Student: The target is cysteine proteinase inhibitor 6 from Oryzeae.

Target sequence: MAMTTRTLLLAAVCAAAALPRGWSPIKNIDDPHIQELGRWAITENNRVSPSDELTFHRVTGGEQQVVSGMNYRLEIEAASGGGDVTGSYGAVVFEQEWSNTRKLISFDKNHNF

Starting binder: SDEDEIAIKLSLAVQKLARLERRLEEGEDSEELRKEIEEIFREIMSIYEEYFPDIYEIIKKILEKEQ

Here is the predicted structure of the unmutated complex.
Amino acid sequence: MAMTTRTLLLAAVCAAAALPRGWSPIKNIDDPHIQELGRWAITENNRVSPSDELTFHRVTGGEQQVVSGMNYRLEIEAASGGGDVTGSYGAVVFEQEWSNTRKLISFDKNHNF
Amino acid sequence: SDEDEIAIKLSLAVQKLARLERRLEEGEDSEELRKEIEEIFREIMSIYEEYFPDIYEIIKKILEKEQ
């Protein structure tokens, strides 16, 4: 049993009260969990697309959206081939901690300069 | 809106509580971790008490039965 009864109750109540909500800016982009989500998104993308290997540098911005859990829409600087940053990437990550669930919903290179 | 900010704060807090409890379950058992867990639990209950008092009373009654 990974979670206490009270934590499962609070998660259930939080999820049950989730109404459709828009995206809101992430206020502390340097939060270690946000940076870890960005690093994880790069690693996960490398696993499913090994010919396009990227090296994580930093999450530079993003938005979050309350669902049953949280969606994160992250702007990530990364390098192809392990050198200097070569591009900016958008990743959408779904996370639901009480079920130990994390999924890469989308991953795309930003084509804006 | 103020309601969106409260919903975000609440969701992040519940997710943090779950994340901390997983660390405890995985063997990281320390006084500091247990204190963090209790602090975030009280923060969550405080949010419900202030902004969702009817829900707060329901949660409180269910938790009292689980004692």

All structures and binding changes here are a computational model's predictions rather than observations.

Does the binder attach better after changing its isoleucine 8 to leucine?

Tutor: Yes, it is predicted to attach better. Leucine, in helix 1, keeps isoleucine's contacts with target Gln64 and Val66 and also reaches Met70, probably because its shape suits that hydrophobic patch. Binder Gln15 gains contacts with target Met70 and the Glu95 backbone, though binder Glu5 loses its salt bridge to target Lys27. This becomes the parent sequence.

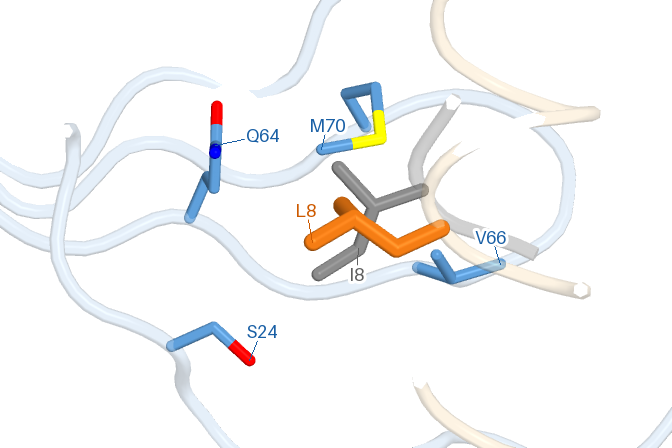
Isoleucine 8 to leucine beside target Gln64, Val66 and Met70, with the old side chain gray, the new one orange and target residues blue. Each close-up shows one of several predicted models, with close polar atoms joined by dashes; only those that persist from model to model count as bonds in the text.

Student: What is your estimate for arginine 22 to phenylalanine with phenylalanine 41 to tyrosine?

Tutor: Binding weakens, by this estimate. Position 22 trades a salt bridge and backbone hydrogen bond with target Glu97 for packing against Met1 and Met3. Tyr41, in helix 2, still meets target Arg6 and Leu10, but adds a polar hydroxyl. Either change could be responsible.

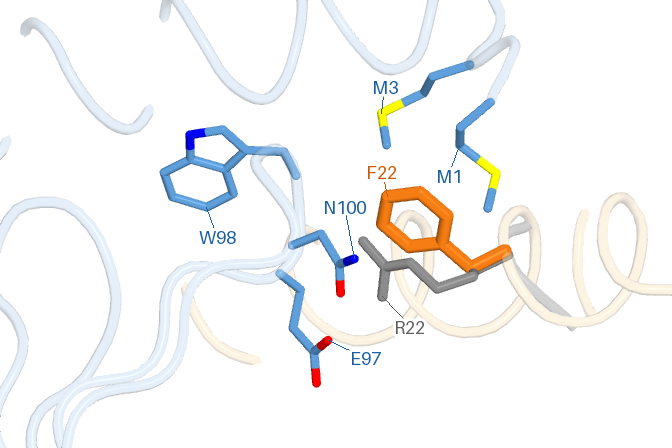
Arginine 22 to phenylalanine, with target Met1, Met3, Glu97 and Asn100.

Student: What's the likely effect of isoleucine 59 to tyrosine?

Tutor: Likely a loss in binding. This helix 3 position still touches target Leu9, Leu10 and Val13, but binder Val14 and Leu63 lose contact with target Leu10 and Leu9, respectively. The bulky ring may disturb the packing around it.

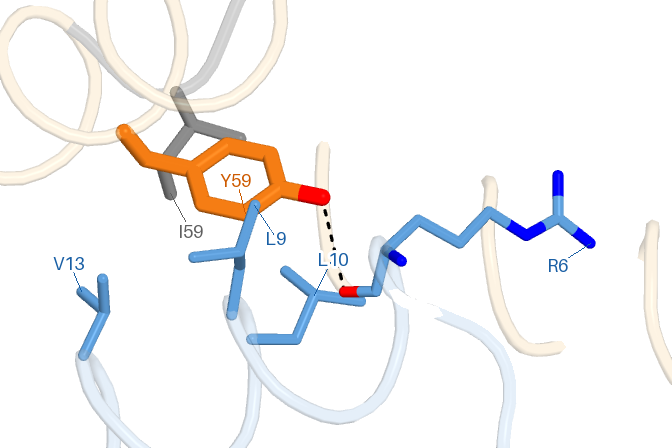
Isoleucine 59 to tyrosine, with target Leu9, Leu10 and Val13.

Student: How would valine 14 to tryptophan, glutamine 15 to lysine and arginine 22 to valine affect complex formation?

Tutor: It is predicted to be strongly disfavoured, with no reliable placement of the binder. In the parent, Val14 nestles among target Leu10, Ala11, Cys14 and Trp98, while Gln15 hydrogen-bonds to the target backbone at Glu95 and Glu97. Tryptophan may not fit, and lysine may miss those bonds, but neither effect is separable from losing Arg22.

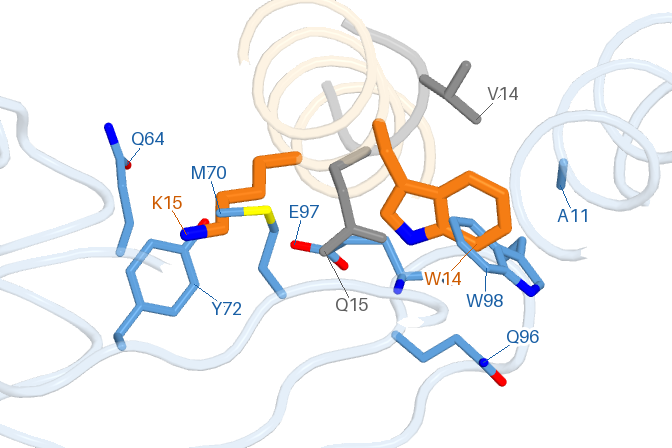
Valine 14 to tryptophan and glutamine 15 to lysine, overlaid on the earlier pose near target Ala11, Met70, Glu97 and Trp98.

Student: Is arginine 19 to asparagine better, worse or the same as the parent?

Tutor: Far worse, in the prediction, and the model cannot settle on a pose. Arg19, in helix 1, hydrogen-bonds to target His33 and forms a salt bridge with Glu97. Asparagine is uncharged and probably too short to replace it.

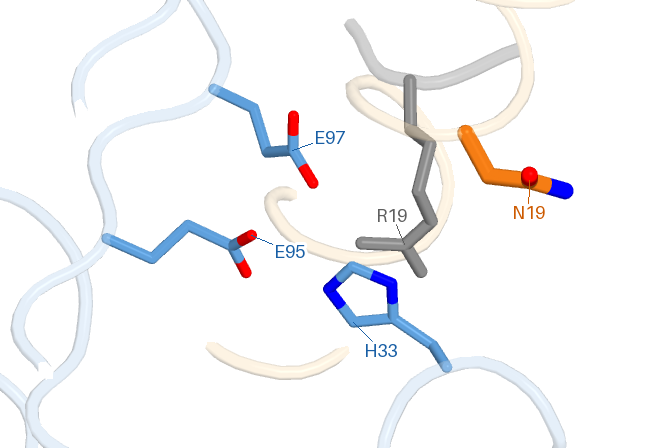
Arginine 19 to asparagine, overlaid on the earlier pose near target His33, Glu95 and Glu97.

Student: Is leucine 63 to isoleucine tolerated?

Tutor: Yes, with predicted affinity about unchanged. This helix 3 residue keeps target Arg6 and lets go of Leu9, so that contact seems dispensable. The parent keeps leucine.

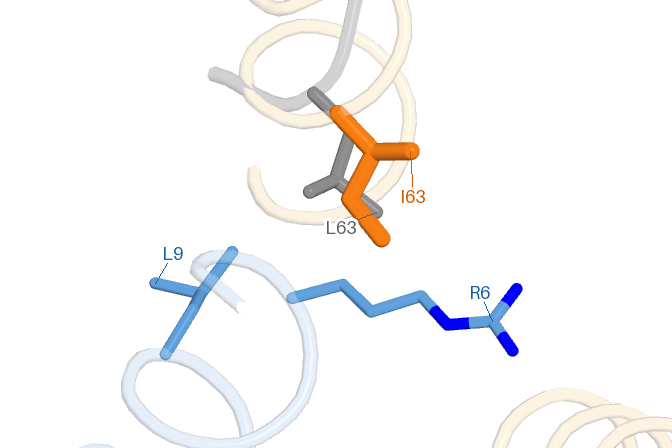
Leucine 63 to isoleucine, with target Arg6 and Leu9.

Student: Does attachment improve with leucine 8 to isoleucine, leucine 12 to glutamate and tyrosine 48 to methionine?

Tutor: No, the binder is predicted to attach far less well. Positions 8, 12 and 15 all lose target Met70, although Glu12 hydrogen-bonds to target Gln64. Met48 only grazes target Val13, where tyrosine rested against both Val13 and Leu10. Thinner hydrophobic packing at both sites plausibly explains the drop.

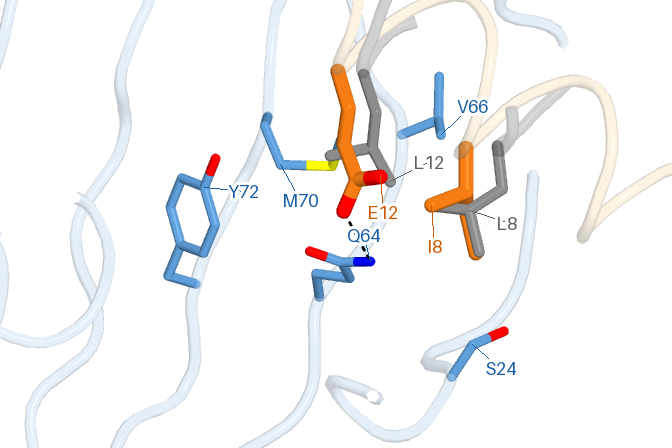
Leucine 8 to isoleucine and leucine 12 to glutamate, with target Gln64, Val66 and Met70.

Student: What do you estimate for serine 11 to threonine, glutamate 25 to alanine and isoleucine 59 to leucine?

Tutor: They strengthen binding, by this estimate, and all carry forward. Serine's hydrogen bond to the target Gly69 backbone disappears, but threonine, with its extra methyl, packs against target Cys14, Val66, Gly69 and Met70. Ala25 keeps target Ala2 while losing Met1, and Leu59 keeps target Leu9 and Leu10 while losing Val13. Threonine's packing may help, though no change is isolated.

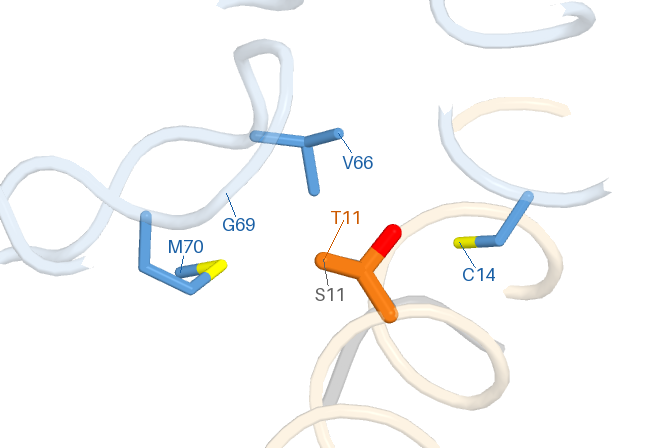
Serine 11 to threonine, with target Cys14, Val66, Gly69 and Met70.

Student: What's likely with alanine 13 to glycine and glutamate 66 to leucine?

Tutor: Likely a gain in binding, and both join the parent. Position 13 has no lasting target contact either way, while Leu66 lies against target Thr5, as glutamate did. Binder Val14 regains contact with target Leu10, but Tyr48 loses it, and binder Thr11 loses target Cys14. These mixed shifts do not clearly explain the gain.

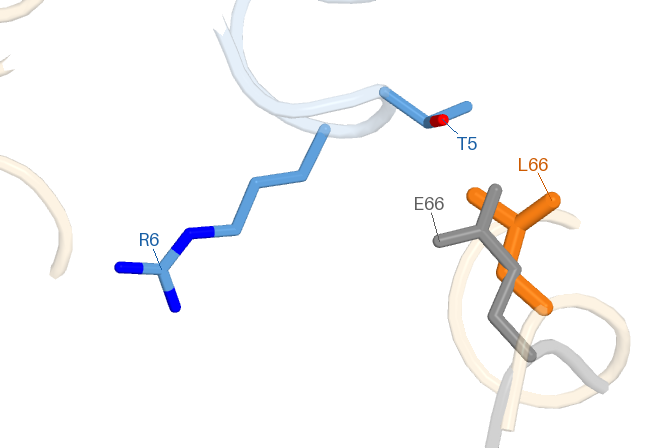
Glutamate 66 to leucine, with target Thr5 and Arg6.

Student: What does arginine 22 to isoleucine do to complex formation?

Tutor: It is predicted to leave it essentially unaffected. The salt bridge and hydrogen bond to target Glu97 vanish, and isoleucine merely brushes target Ala2, Met3 and Glu97. Binder Glu21 picks up target Met3. Arg22 stays in the parent but appears replaceable, so its removal alone may not explain the earlier losses.

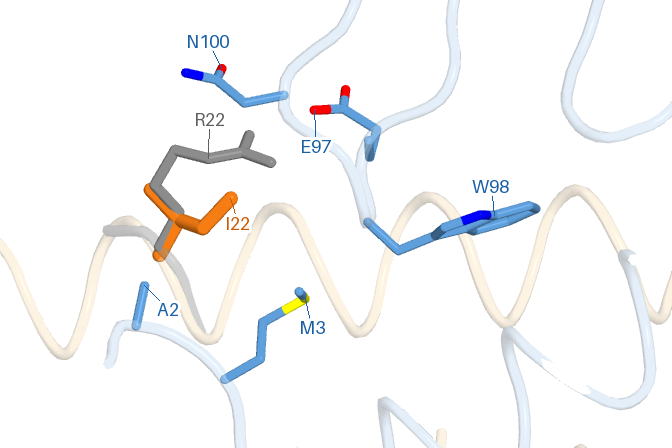
Arginine 22 to isoleucine, with target Ala2, Met3 and Glu97.

Student: How does arginine 42 to aspartate compare with the parent?

Tutor: Better, as predicted binding goes, so it is kept. Neither side chain at this helix 2 position steadily touches the target, so contacts give no explanation. A more negative binder might suit nearby target Arg6, but that is conjecture.

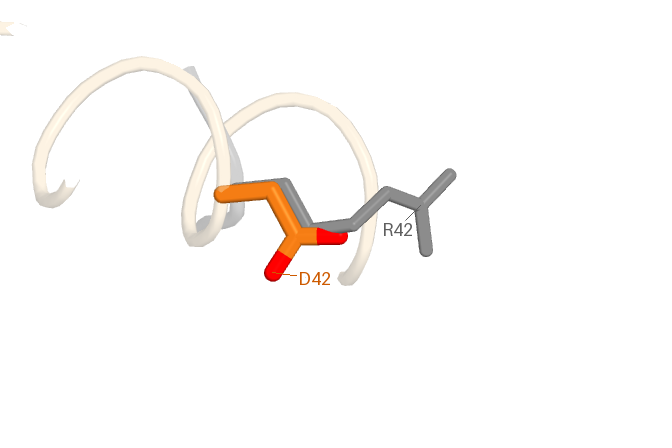
Arginine 42 to aspartate, with no target residue close enough to draw.

Student: Are alanine 18 to lysine, phenylalanine 41 to serine and leucine 63 to proline tolerated together?

Tutor: No, predicted affinity falls. Lys18 adds target Thr7 to alanine's contacts with Met3, Glu97 and Trp98, but binder Glu21 loses its hydrogen bonds to target Thr4. Ser41 and Pro63 lose target Leu10 and Leu9, respectively, and scarcely reach Arg6. Proline may also distort helix 3, so there are several possible causes.

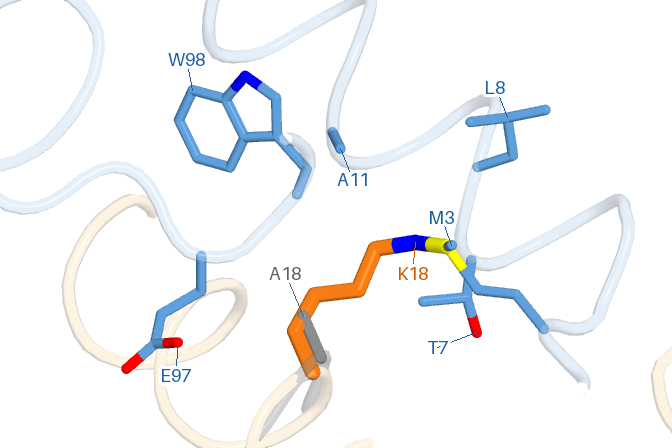
Alanine 18 to lysine, with target Met3, Thr7, Glu97 and Trp98.

Student: Does the binder attach better with glutamate 3 to glutamine and phenylalanine 41 to proline?

Tutor: No, less well in the model. Position 3 hardly touches target Arg21 either way. Pro41 keeps target Arg6 but loses Leu10, and binder Glu38 loses its salt bridge to that arginine. Proline inside helix 2 is the likelier cause, though it is not tested alone.

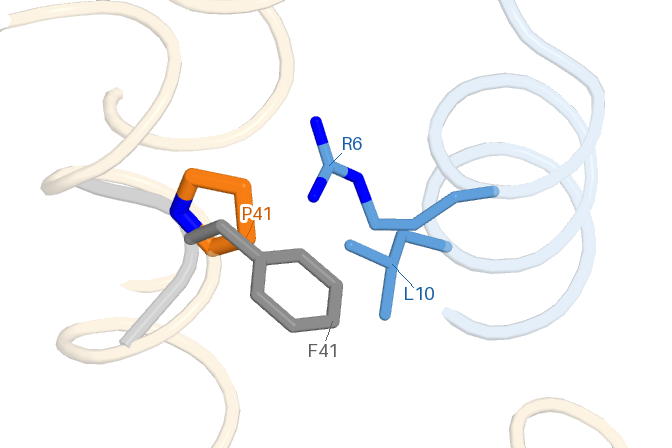
Phenylalanine 41 to proline, with target Arg6 and Leu10.

Student: Would tyrosine 48 to lysine strengthen, weaken or preserve binding?

Tutor: Weaken it, by this estimate. Tyrosine covers target Val13, whereas lysine finds no stable partner, and binder Leu66 also loses target Thr5. A flexible, charged side chain seems a poor substitute for the ring against this hydrophobic surface.

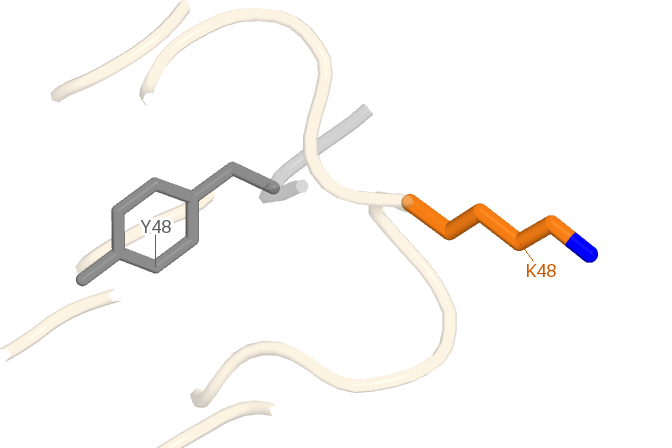
Tyrosine 48 to lysine, with the old binder overlaid on the new pose and no target residue close enough to draw.

Student: What's the likely effect of isoleucine 40 to threonine with phenylalanine 52 to aspartate?

Tutor: Likely no real change in binding. Position 40, in helix 2, and position 52, in a loop, make no persistent target contact before or after, which probably explains the tolerance. The parent stands.

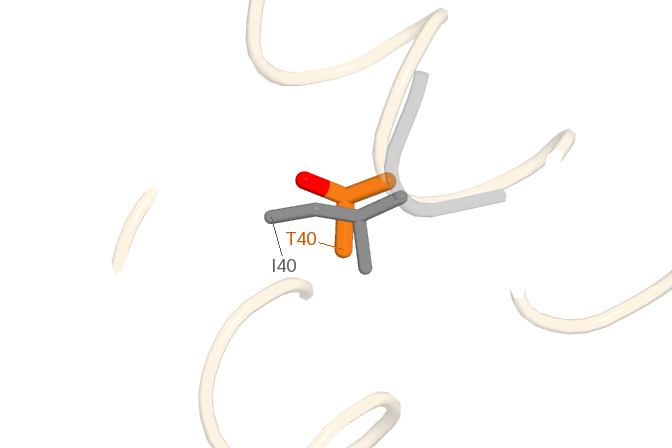
Isoleucine 40 to threonine, with no target residue close enough to draw.

Student: What happens to complex formation with arginine 22 to threonine, alanine 25 to lysine and leucine 59 to isoleucine?

Tutor: It is predicted to be disfavoured. Thr22 loses target Glu97 and Asn100, Lys25 still meets target Ala2, and Ile59 exchanges target Leu9 for Val13. Since position 22 tolerates isoleucine, the other changes may matter, but their shares are unresolved.

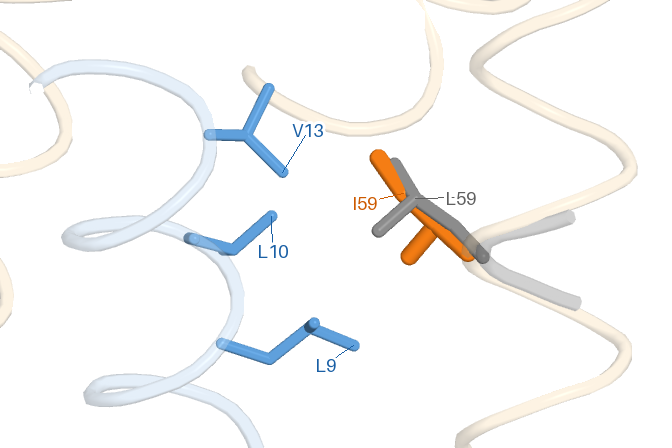
Leucine 59 to isoleucine, with target Leu9, Leu10 and Val13.

Student: How does the variant with leucine 8 to lysine, leucine 12 to lysine and isoleucine 62 to valine compare?

Tutor: Its predicted binding is worse. Lys8 hydrogen-bonds to target Ser24 but loses Met70, while Lys12 keeps Met70 and hydrogen-bonds to target Gln64. Val62 retains target Leu9. The new bonds may not repay the cost of placing charges against a hydrophobic patch.

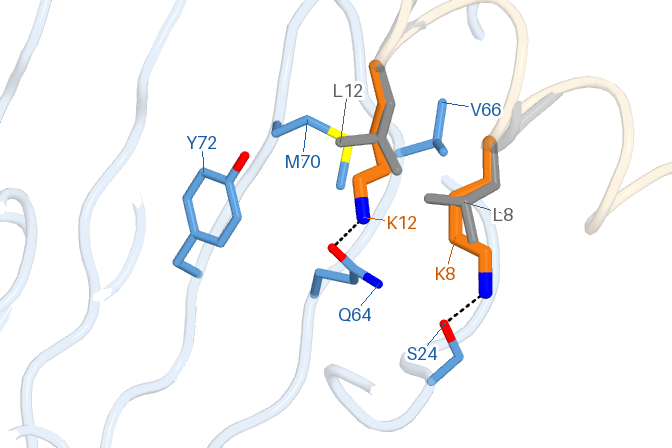
Leucine 8 to lysine and leucine 12 to lysine, with target Ser24, Gln64, Val66 and Met70.

Student: Is arginine 19 to serine tolerated?

Tutor: No, predicted affinity drops sharply. Serine loses target His33 and only skims Glu97, with no salt bridge. As with asparagine, this suggests that arginine's reach and charge matter here.

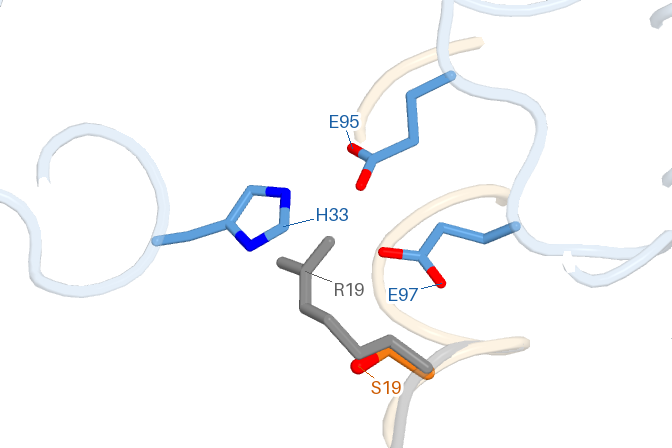
Arginine 19 to serine, with target His33, Glu95 and Glu97.

Student: Which design comes out best, and what does this target want?

Tutor: The best is the parent sequence established by arginine 42 to aspartate. It carries Leu8, Thr11, Gly13, Ala25, Asp42, Leu59 and Leu66, and is predicted to bind far better than the start, with a confidently modelled interface.

Final binder: SDEDEIALKLTLGVQKLARLERRLAEGEDSEELRKEIEEIFDEIMSIYEEYFPDIYEILKKILEKLQ

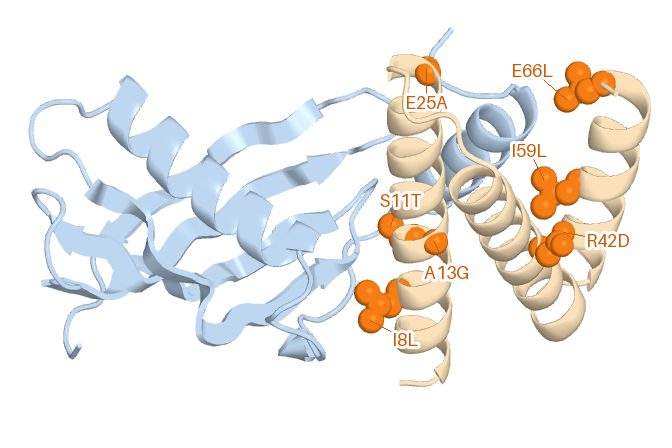
The whole final complex, with the target pale blue, the binder pale orange and side chains that differ from the start as orange spheres.

Tutor: The predictions favor a long, positive arginine at binder position 19, reaching target His33 and Glu97. They favor leucine at position 8, with Thr11 and Leu12 alongside, covering the target's Val66 and Met70 patch. Compact Val14 and hydrogen-bonding Gln15 look worth keeping, though they are only changed together, as does Glu21, untested but bonded to target Thr4 and Thr7.

Against the target helix bearing Leu9, Leu10 and Val13, they favor aromatic Phe41 and Tyr48 and an aliphatic residue such as Leu59 on the binder. Aspartate is preferred to arginine at binder position 42 for unclear reasons, and positions 22, 40, 52 and 63 allow some substitution.

Avoid shortening Arg19, putting tyrosine at 59 or putting lysine at 48. On evidence from combined changes only, also avoid charges at 8 and 12, bulk at 14 and prolines within the binder's helices.